Researcher: The target is a PPM-type phosphatase domain-containing protein: MLRVGAATDTGRVRTLNEDSALAEGGIFVVADGMGGHAAGEVASGIVVETMRDLVTRGDLTADDVTRQLILANQRILAAVAAHPENKGMGTTATGLALVTAGGADHWAVFNVGDSRVYRSIDGTLTQVTVDHSEVQELVEAGVITSEEARVHPARNVVTRSLGTDYAYQSDVWVLPPYAGERFVICSDGLTNELTDARLREILLQHPEPQIAAEELVRAAVEAGGRDNVTVVVVDLDGTVGDDLSVTSPRASGEDTAPRGQLSDKE

The starting nanobody, numbered sequentially like the target, is: EVQLVESGGGLVQPGGSLTLSCAASGFTISDYALAWYRQAPGKKRELVAFIFDERTPLYMDSVKGRFTISRDNAKNSVYLQMNSLRAEDTAVYYCAASSLENFSRSWGQGTLVTVSS

Modelled complex:
């Protein structure tokens, strides 16, 4: 059983929120739009709307996710051709999709850009994606440390995005589900403000995914809020091998009414 | 309209030197991070040298002490001085410029450097 939370904030500095998010069915996406005022929200919106087409499809594969990202890129480029004022717009596309591999449920984690997917298992937080960023290339080359990358002047330079090149490559990981795992999908407005240690602390304090998402966003805004911040939290209940489905509590509020026998078993 | 054009590649003997140039047009390099990358046949493109400002250039270990990256904002150009060249330096060399305003990166078309006797 999946439990989901999502939160977004424009931040303290930007005048528009150019992030977009999807958290429906088994499809979870954060898209961080770029390219000047309003153009970035068009690009990120196209990603979310294109990925929404997968929500109603059964028996998705990782290849289906890759093909849908290619379609999103084509749609962004077509939108620029139709509206040249949006020239140069682009977006990250990062997230998690429930897919079938070898007849069993798996996660497809996907990434284009410097938005991230983290996974928390038993209190250990690990970044699943590898940033498509200038500073990540400097770290991989051994010329700066990860700590230096966090404060480097080029830390916001993205090396791959949708909408900027017909020839791009997405990264995809196919992972088996584990009972009790938590995924965090986020734009760089979170990770530019908060360290992984701080993310881990907040996640441990908030077992409800919606509260965890809200607190992560709030903490990033309080720490500086220099960019748009968007977070999606996806919890897999402790039942490996059951049908994976998105559920929310049917009861309102924290106390259940006596007549409400809810199907939100954890 | 934004272009980076590399020049200065060629055939050189081991121990020799070359200077690569990269001329930028359609933008000014003063607000950009600049880099040289290289790609040998059958290998991934790899960073060679990076410069954000003139005070702290960065180099991969195998070229430290032999290669020097520099920028000339007045000529809108970036250079790579390559000394003590070795056979393993044979590659296509690419210039890259990263905008710190819109966070995008542009590439040149590359110039071939061949080091052989």

Modeller: All structures and binding outcomes here are computed predictions, not assay measurements.

Researcher: What does S104Y do? This CDR3 serine only grazes target V158.

Modeller: It is predicted to leave binding about the same, so the start remains the parent. Tyrosine meets target M34 and hydrogen-bonds to the backbone of G88 and G90, but these contacts bring no evident advantage.

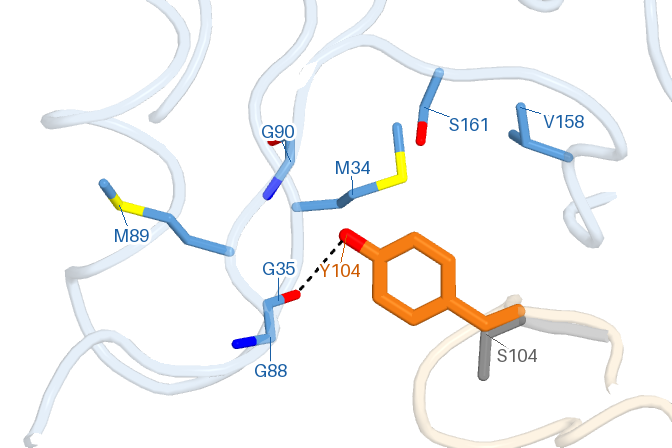
S104Y near target M34, G88 and G90, with the old side chain gray, the new orange and target residues blue. Each close-up shows one of several predicted models, with close polar atoms joined by dashes; the text follows the consensus of the predictions, so the two can differ.

Researcher: And F103L? This CDR3 phenylalanine rests against target N156 and V157 and shares a backbone hydrogen bond with V158.

Modeller: Predicted binding hardly changes, and the parent stays. Leucine keeps both packing partners, which may suffice, although the backbone bond disappears and binder S98 leaves target V157.

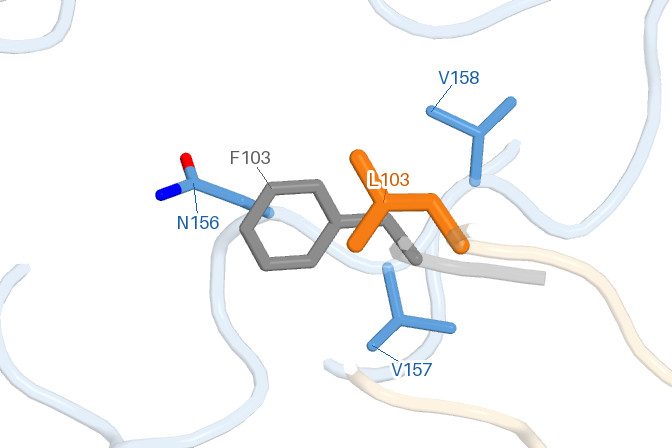
F103L beside target N156, V157 and V158.

Researcher: In CDR2, F50 lies against target E134, L138 and H152. What about F50L?

Modeller: That is predicted to diminish binding sharply, and no reliable pose emerges. Leucine is hydrophobic too, but probably cannot span those residues as the broad aromatic ring does.

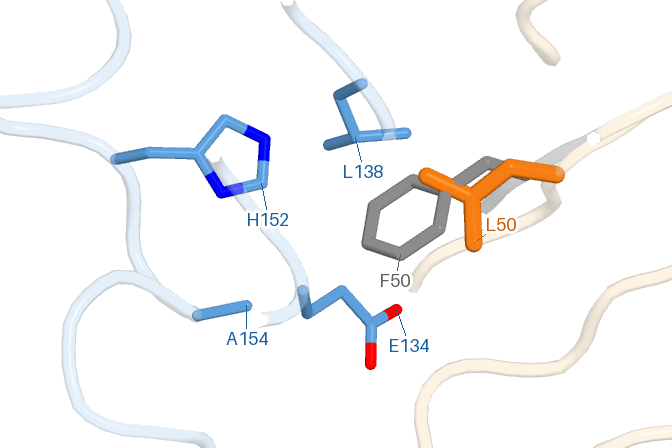
F50L among target E134, L138 and H152.

Researcher: Take Y59F, L100I and R105A together. Y59 in CDR2 brushes target V143. In CDR3, L100 touches target A154, while R105 contacts target T159 and forms salt bridges with E134 and E137.

Modeller: This variant is predicted to diminish binding greatly, and its placement is uncertain. Removing the positive charge between two glutamates is a plausible cause, though the substitutions are not separated.

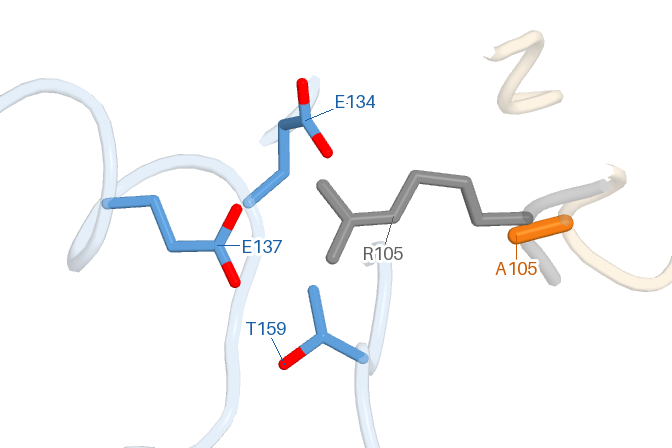
R105A overlaid on the parent's pose, with target E134, E137 and T159.

Researcher: What of F50G with F103V, replacing the rings against target L138 and V157, respectively?

Modeller: Together they are predicted to diminish binding severely, leaving no dependable pose. Since leucine already serves poorly at 50, removing that side chain could be enough, but valine may contribute.

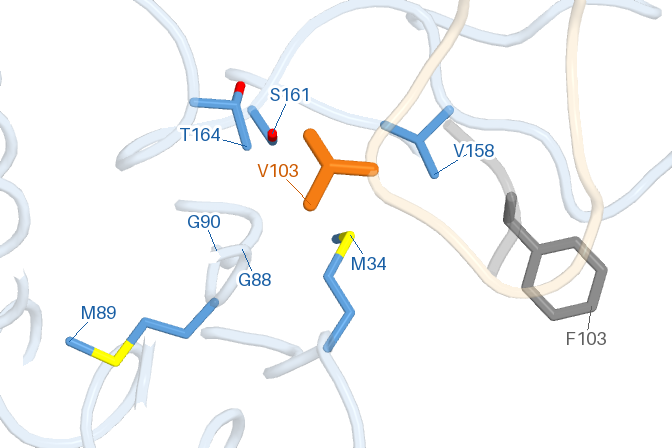
F103V overlaid on the parent's pose, near target M34, V158 and S161.

Researcher: And R105Y alone, replacing the arginine paired with target E134 and E137?

Modeller: Tyrosine is predicted to diminish binding, with no trustworthy pose to inspect. It offers bulk and a hydroxyl but no charge, which suggests that this acidic patch on the target's helix prefers a cation.

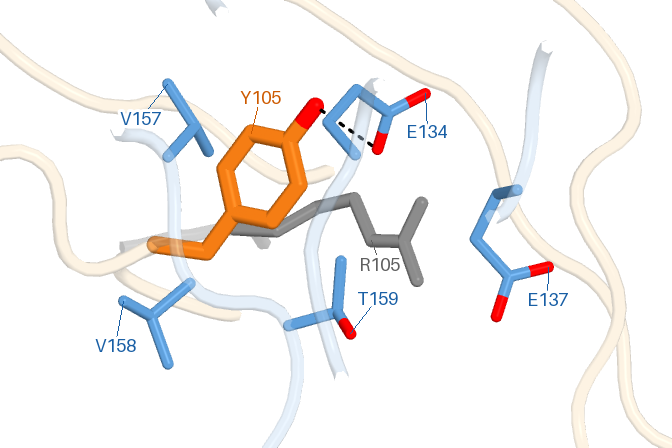
R105Y beside target E134, E137 and T159.

Researcher: How do F52W, L58K and Y59W fare? In CDR2, F52 sits on target P153, L58 sits on target V143, and Y59 skims that valine.

Modeller: They are predicted to diminish binding substantially, and the contacts cannot be assigned. Two tryptophans may crowd the loop, or lysine may suit the nonpolar valine poorly.

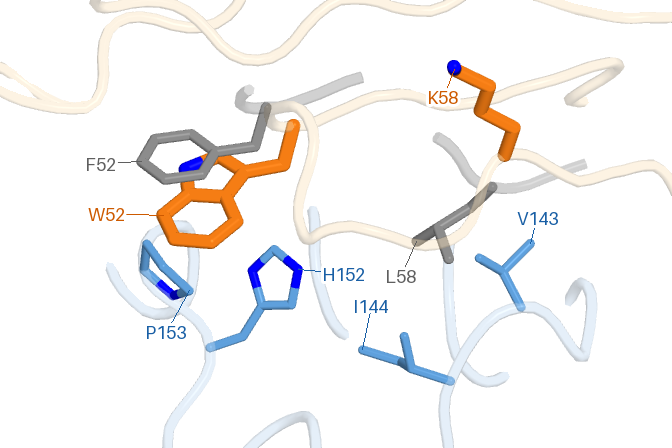
L58K and F52W near target V143, I144, H152 and P153.

Researcher: What does S104K make of the serine's faint contact with target V158?

Modeller: It is predicted to boost binding, and this variant becomes the parent. Lysine hydrogen-bonds to the backbone of target G88. Tyrosine also reaches G88 without benefit, so charge or flexibility may matter more than that bond alone.

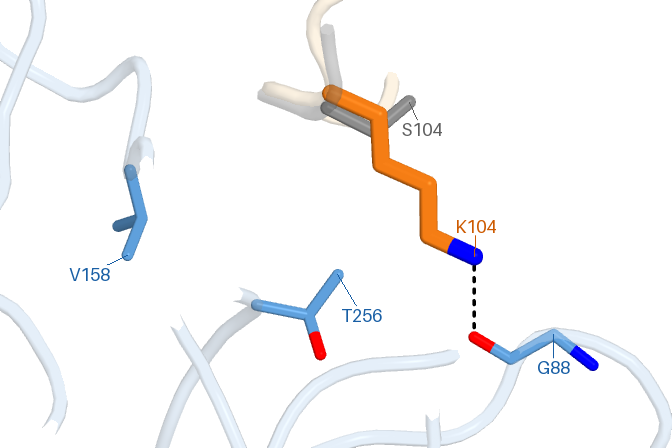
S104K near target G88 and V158.

Researcher: Consider A33Y with R105N. A33 in CDR1 has no consistent partner, while R105 pairs with the target's two glutamates.

Modeller: The pair is predicted to diminish binding strongly, without a clear pose. Short, neutral asparagine cannot form salt bridges, which fits the other replacements at 105, though added bulk at 33 could also hurt.

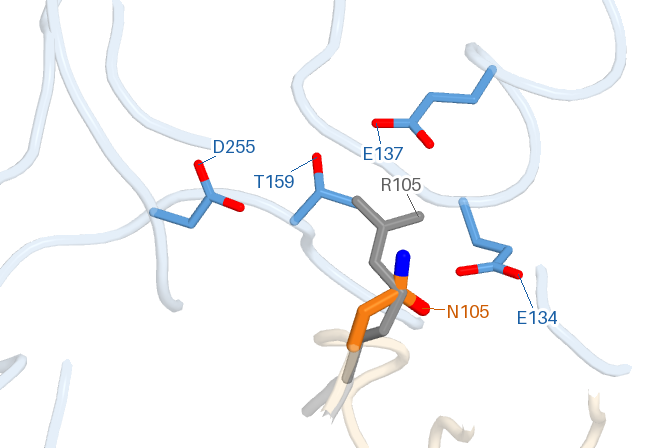
R105N overlaid on the parent's pose, with target E134, E137 and T159.

Researcher: And N102S, at a CDR3 position with no lasting target contact?

Modeller: Binding is predicted to stay much the same, so the parent keeps N102. Serine finds no steady partner either, which probably explains the indifference.

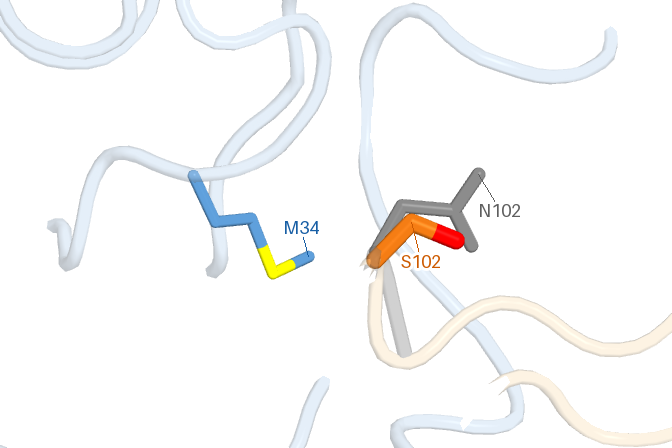
N102S near target M34.

Researcher: What happens with L58E and K104D? The leucine touches target V143, and the lysine bonds to target G88.

Modeller: This combination is predicted to diminish binding. The pose shifts: binder E58 contacts target L138, V143 and I144 and hydrogen-bonds to H152, while binder D104 bonds to target T164. The binder gains packing at F50 and F52 but loses some at L47, S98 and L100. Placing a carboxylate among nonpolar residues may cost more than the new bonds repay, though either substitution could be responsible.

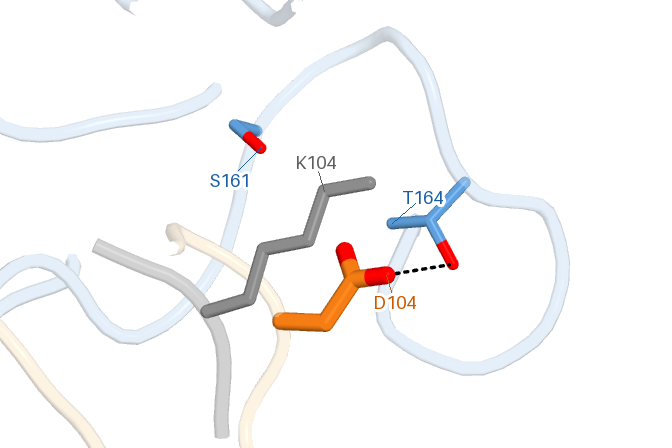
K104D near target S161 and T164, with the parent overlaid on the variant's pose.

Researcher: How about F52L with Y59F? The old residues lie against target P153 and just within reach of target V143, respectively.

Modeller: These are predicted to boost binding, and both join K104 in the new parent. Binder L52 still meets the proline, and F59 still only brushes the valine. The contacts explain neither the gain nor which substitution supplies it.

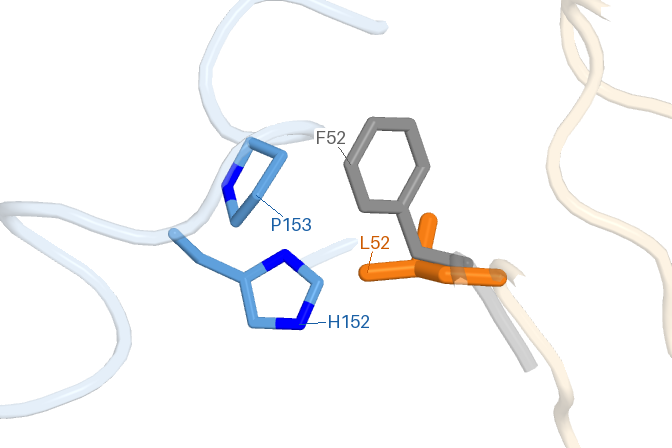
F52L beside target H152 and P153.

Researcher: Now L52F, P57I and N102S. Binder L52 touches target P153, while P57 in CDR2 and N102 lack regular partners.

Modeller: The trio is predicted to diminish binding markedly, with no credible pose. Proline restricts the backbone, so losing it may disturb CDR2, but this variant does not isolate that effect.

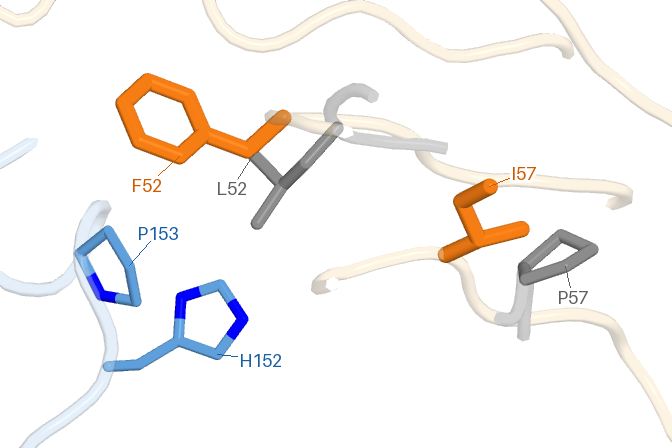
L52F and P57I with target H152 and P153.

Researcher: What about F59V, where the ring makes only glancing contact with target V143?

Modeller: On its own it is predicted to diminish binding steeply, and the pose is unresolved. So faint a contact hardly explains that. The ring may instead support the nanobody's own structure around CDR2.

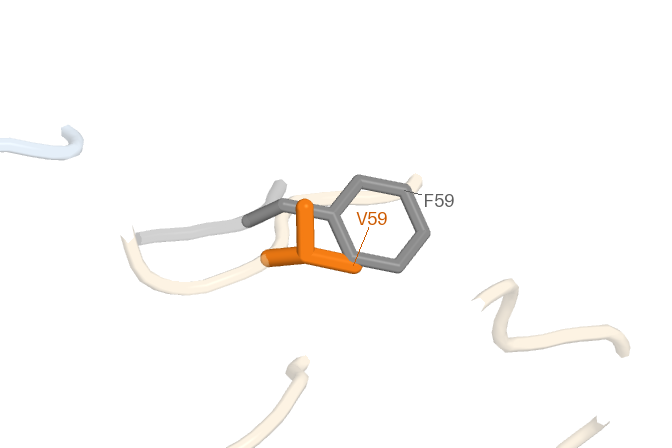
F59V, with no target residue close enough to be drawn.

Researcher: And L52F, N102S and K104S together? L52 rests on target P153, N102 has no stable contact, and K104 bonds to target G88.

Modeller: This variant is predicted to boost binding greatly and becomes the parent. In a shifted pose, F52 covers target P153 and A154, S102 grazes target T164, and S104 shares a backbone hydrogen bond with target V158. Binder A33, L58 and L100 gain contacts with target E134, L138 and N156, respectively, while binder L47, F50 and S98 lose those with target V143, H152 and V157.

The new seating may fit better overall. Since N102S alone changes little and lysine beats serine at 104 in the starting design, the benefit seems to depend on the combination.

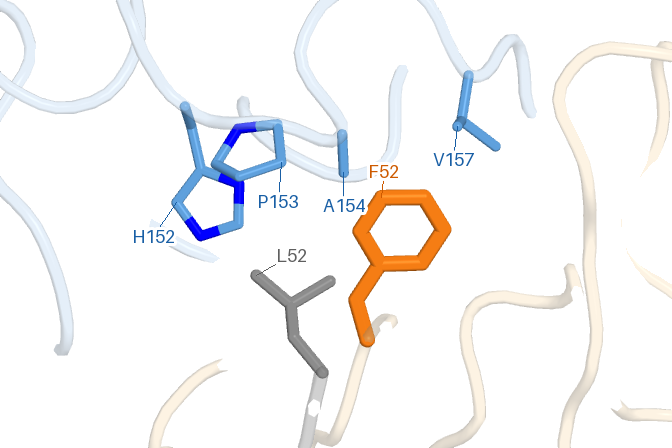
L52F beside target H152, P153, A154 and V157.

Researcher: What do P57I, L58E and S98H do? P57 has no steady partner, L58 lies against target L138 and V143, and S98 in CDR3 hydrogen-bonds to target E134.

Modeller: They are predicted to diminish binding heavily. I57 remains unengaged, E58 keeps leucine's partners and bonds to target H152, and H98 trades the glutamate bond for contact with target V157. Packing elsewhere rearranges too. The lost bond, a partly buried charge and the missing proline could each contribute.

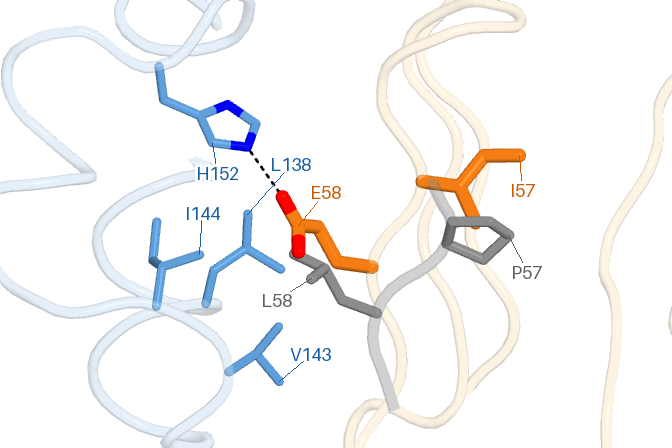
L58E and P57I near target L138, V143 and H152.

Researcher: And F52I with L58Y? F52 covers target P153 and A154, and L58 meets target L138 and V143.

Modeller: The two are predicted to diminish binding drastically, and no convincing pose results. Branched isoleucine may fit the proline poorly, or tyrosine may be too large for leucine's place.

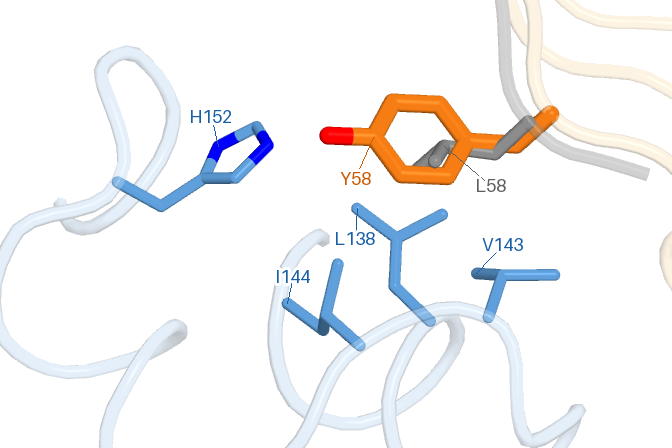
L58Y among target L138, V143, I144 and H152.

Researcher: Which design is best overall?

Modeller: The variant produced by L52F, N102S and K104S. With 52 and 104 back to their starting residues, it differs from the start only by Y59F and N102S, which together are predicted to boost binding greatly, with a confidently modelled interface.

Its sequence is: EVQLVESGGGLVQPGGSLTLSCAASGFTISDYALAWYRQAPGKKRELVAFIFDERTPLFMDSVKGRFTISRDNAKNSVYLQMNSLRAEDTAVYYCAASSLESFSRSWGQGTLVTVSS

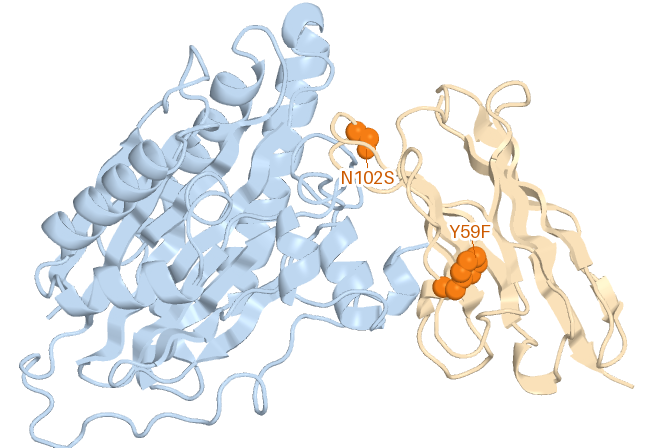
The whole complex, with the target pale blue, the binder pale orange, and Y59F and N102S as orange spheres.

Researcher: What does this target want from a binder?

Modeller: The predictions favor charged and polar partners for its helical glutamates. Binder R105 bridges target E134 and E137, while the hydroxyls of binder S98 and framework Y37 bond to one each.

Around them, the predictions favor hydrophobic packing: aromatic F50 on target E134 and L138, L58 on target L138 and V143, L47 on target A141, and F52 on target P153 and A154, though leucine also serves at 52 in one setting. In CDR3, L100 covers target N156 and V157, and F103 meets target M34, G35 and T164. The backbones of binder F103, S104 and R105 bond to target S161, V158 and T159, respectively. Phenylalanine at 59 and serine at 102 are favored together despite scant contact.

The predictions argue against neutralizing R105 or shrinking the rings at 50 and 59. Less certainly, because those substitutions come only in combinations, they disfavor replacing P57 or putting charge or extra bulk at 58.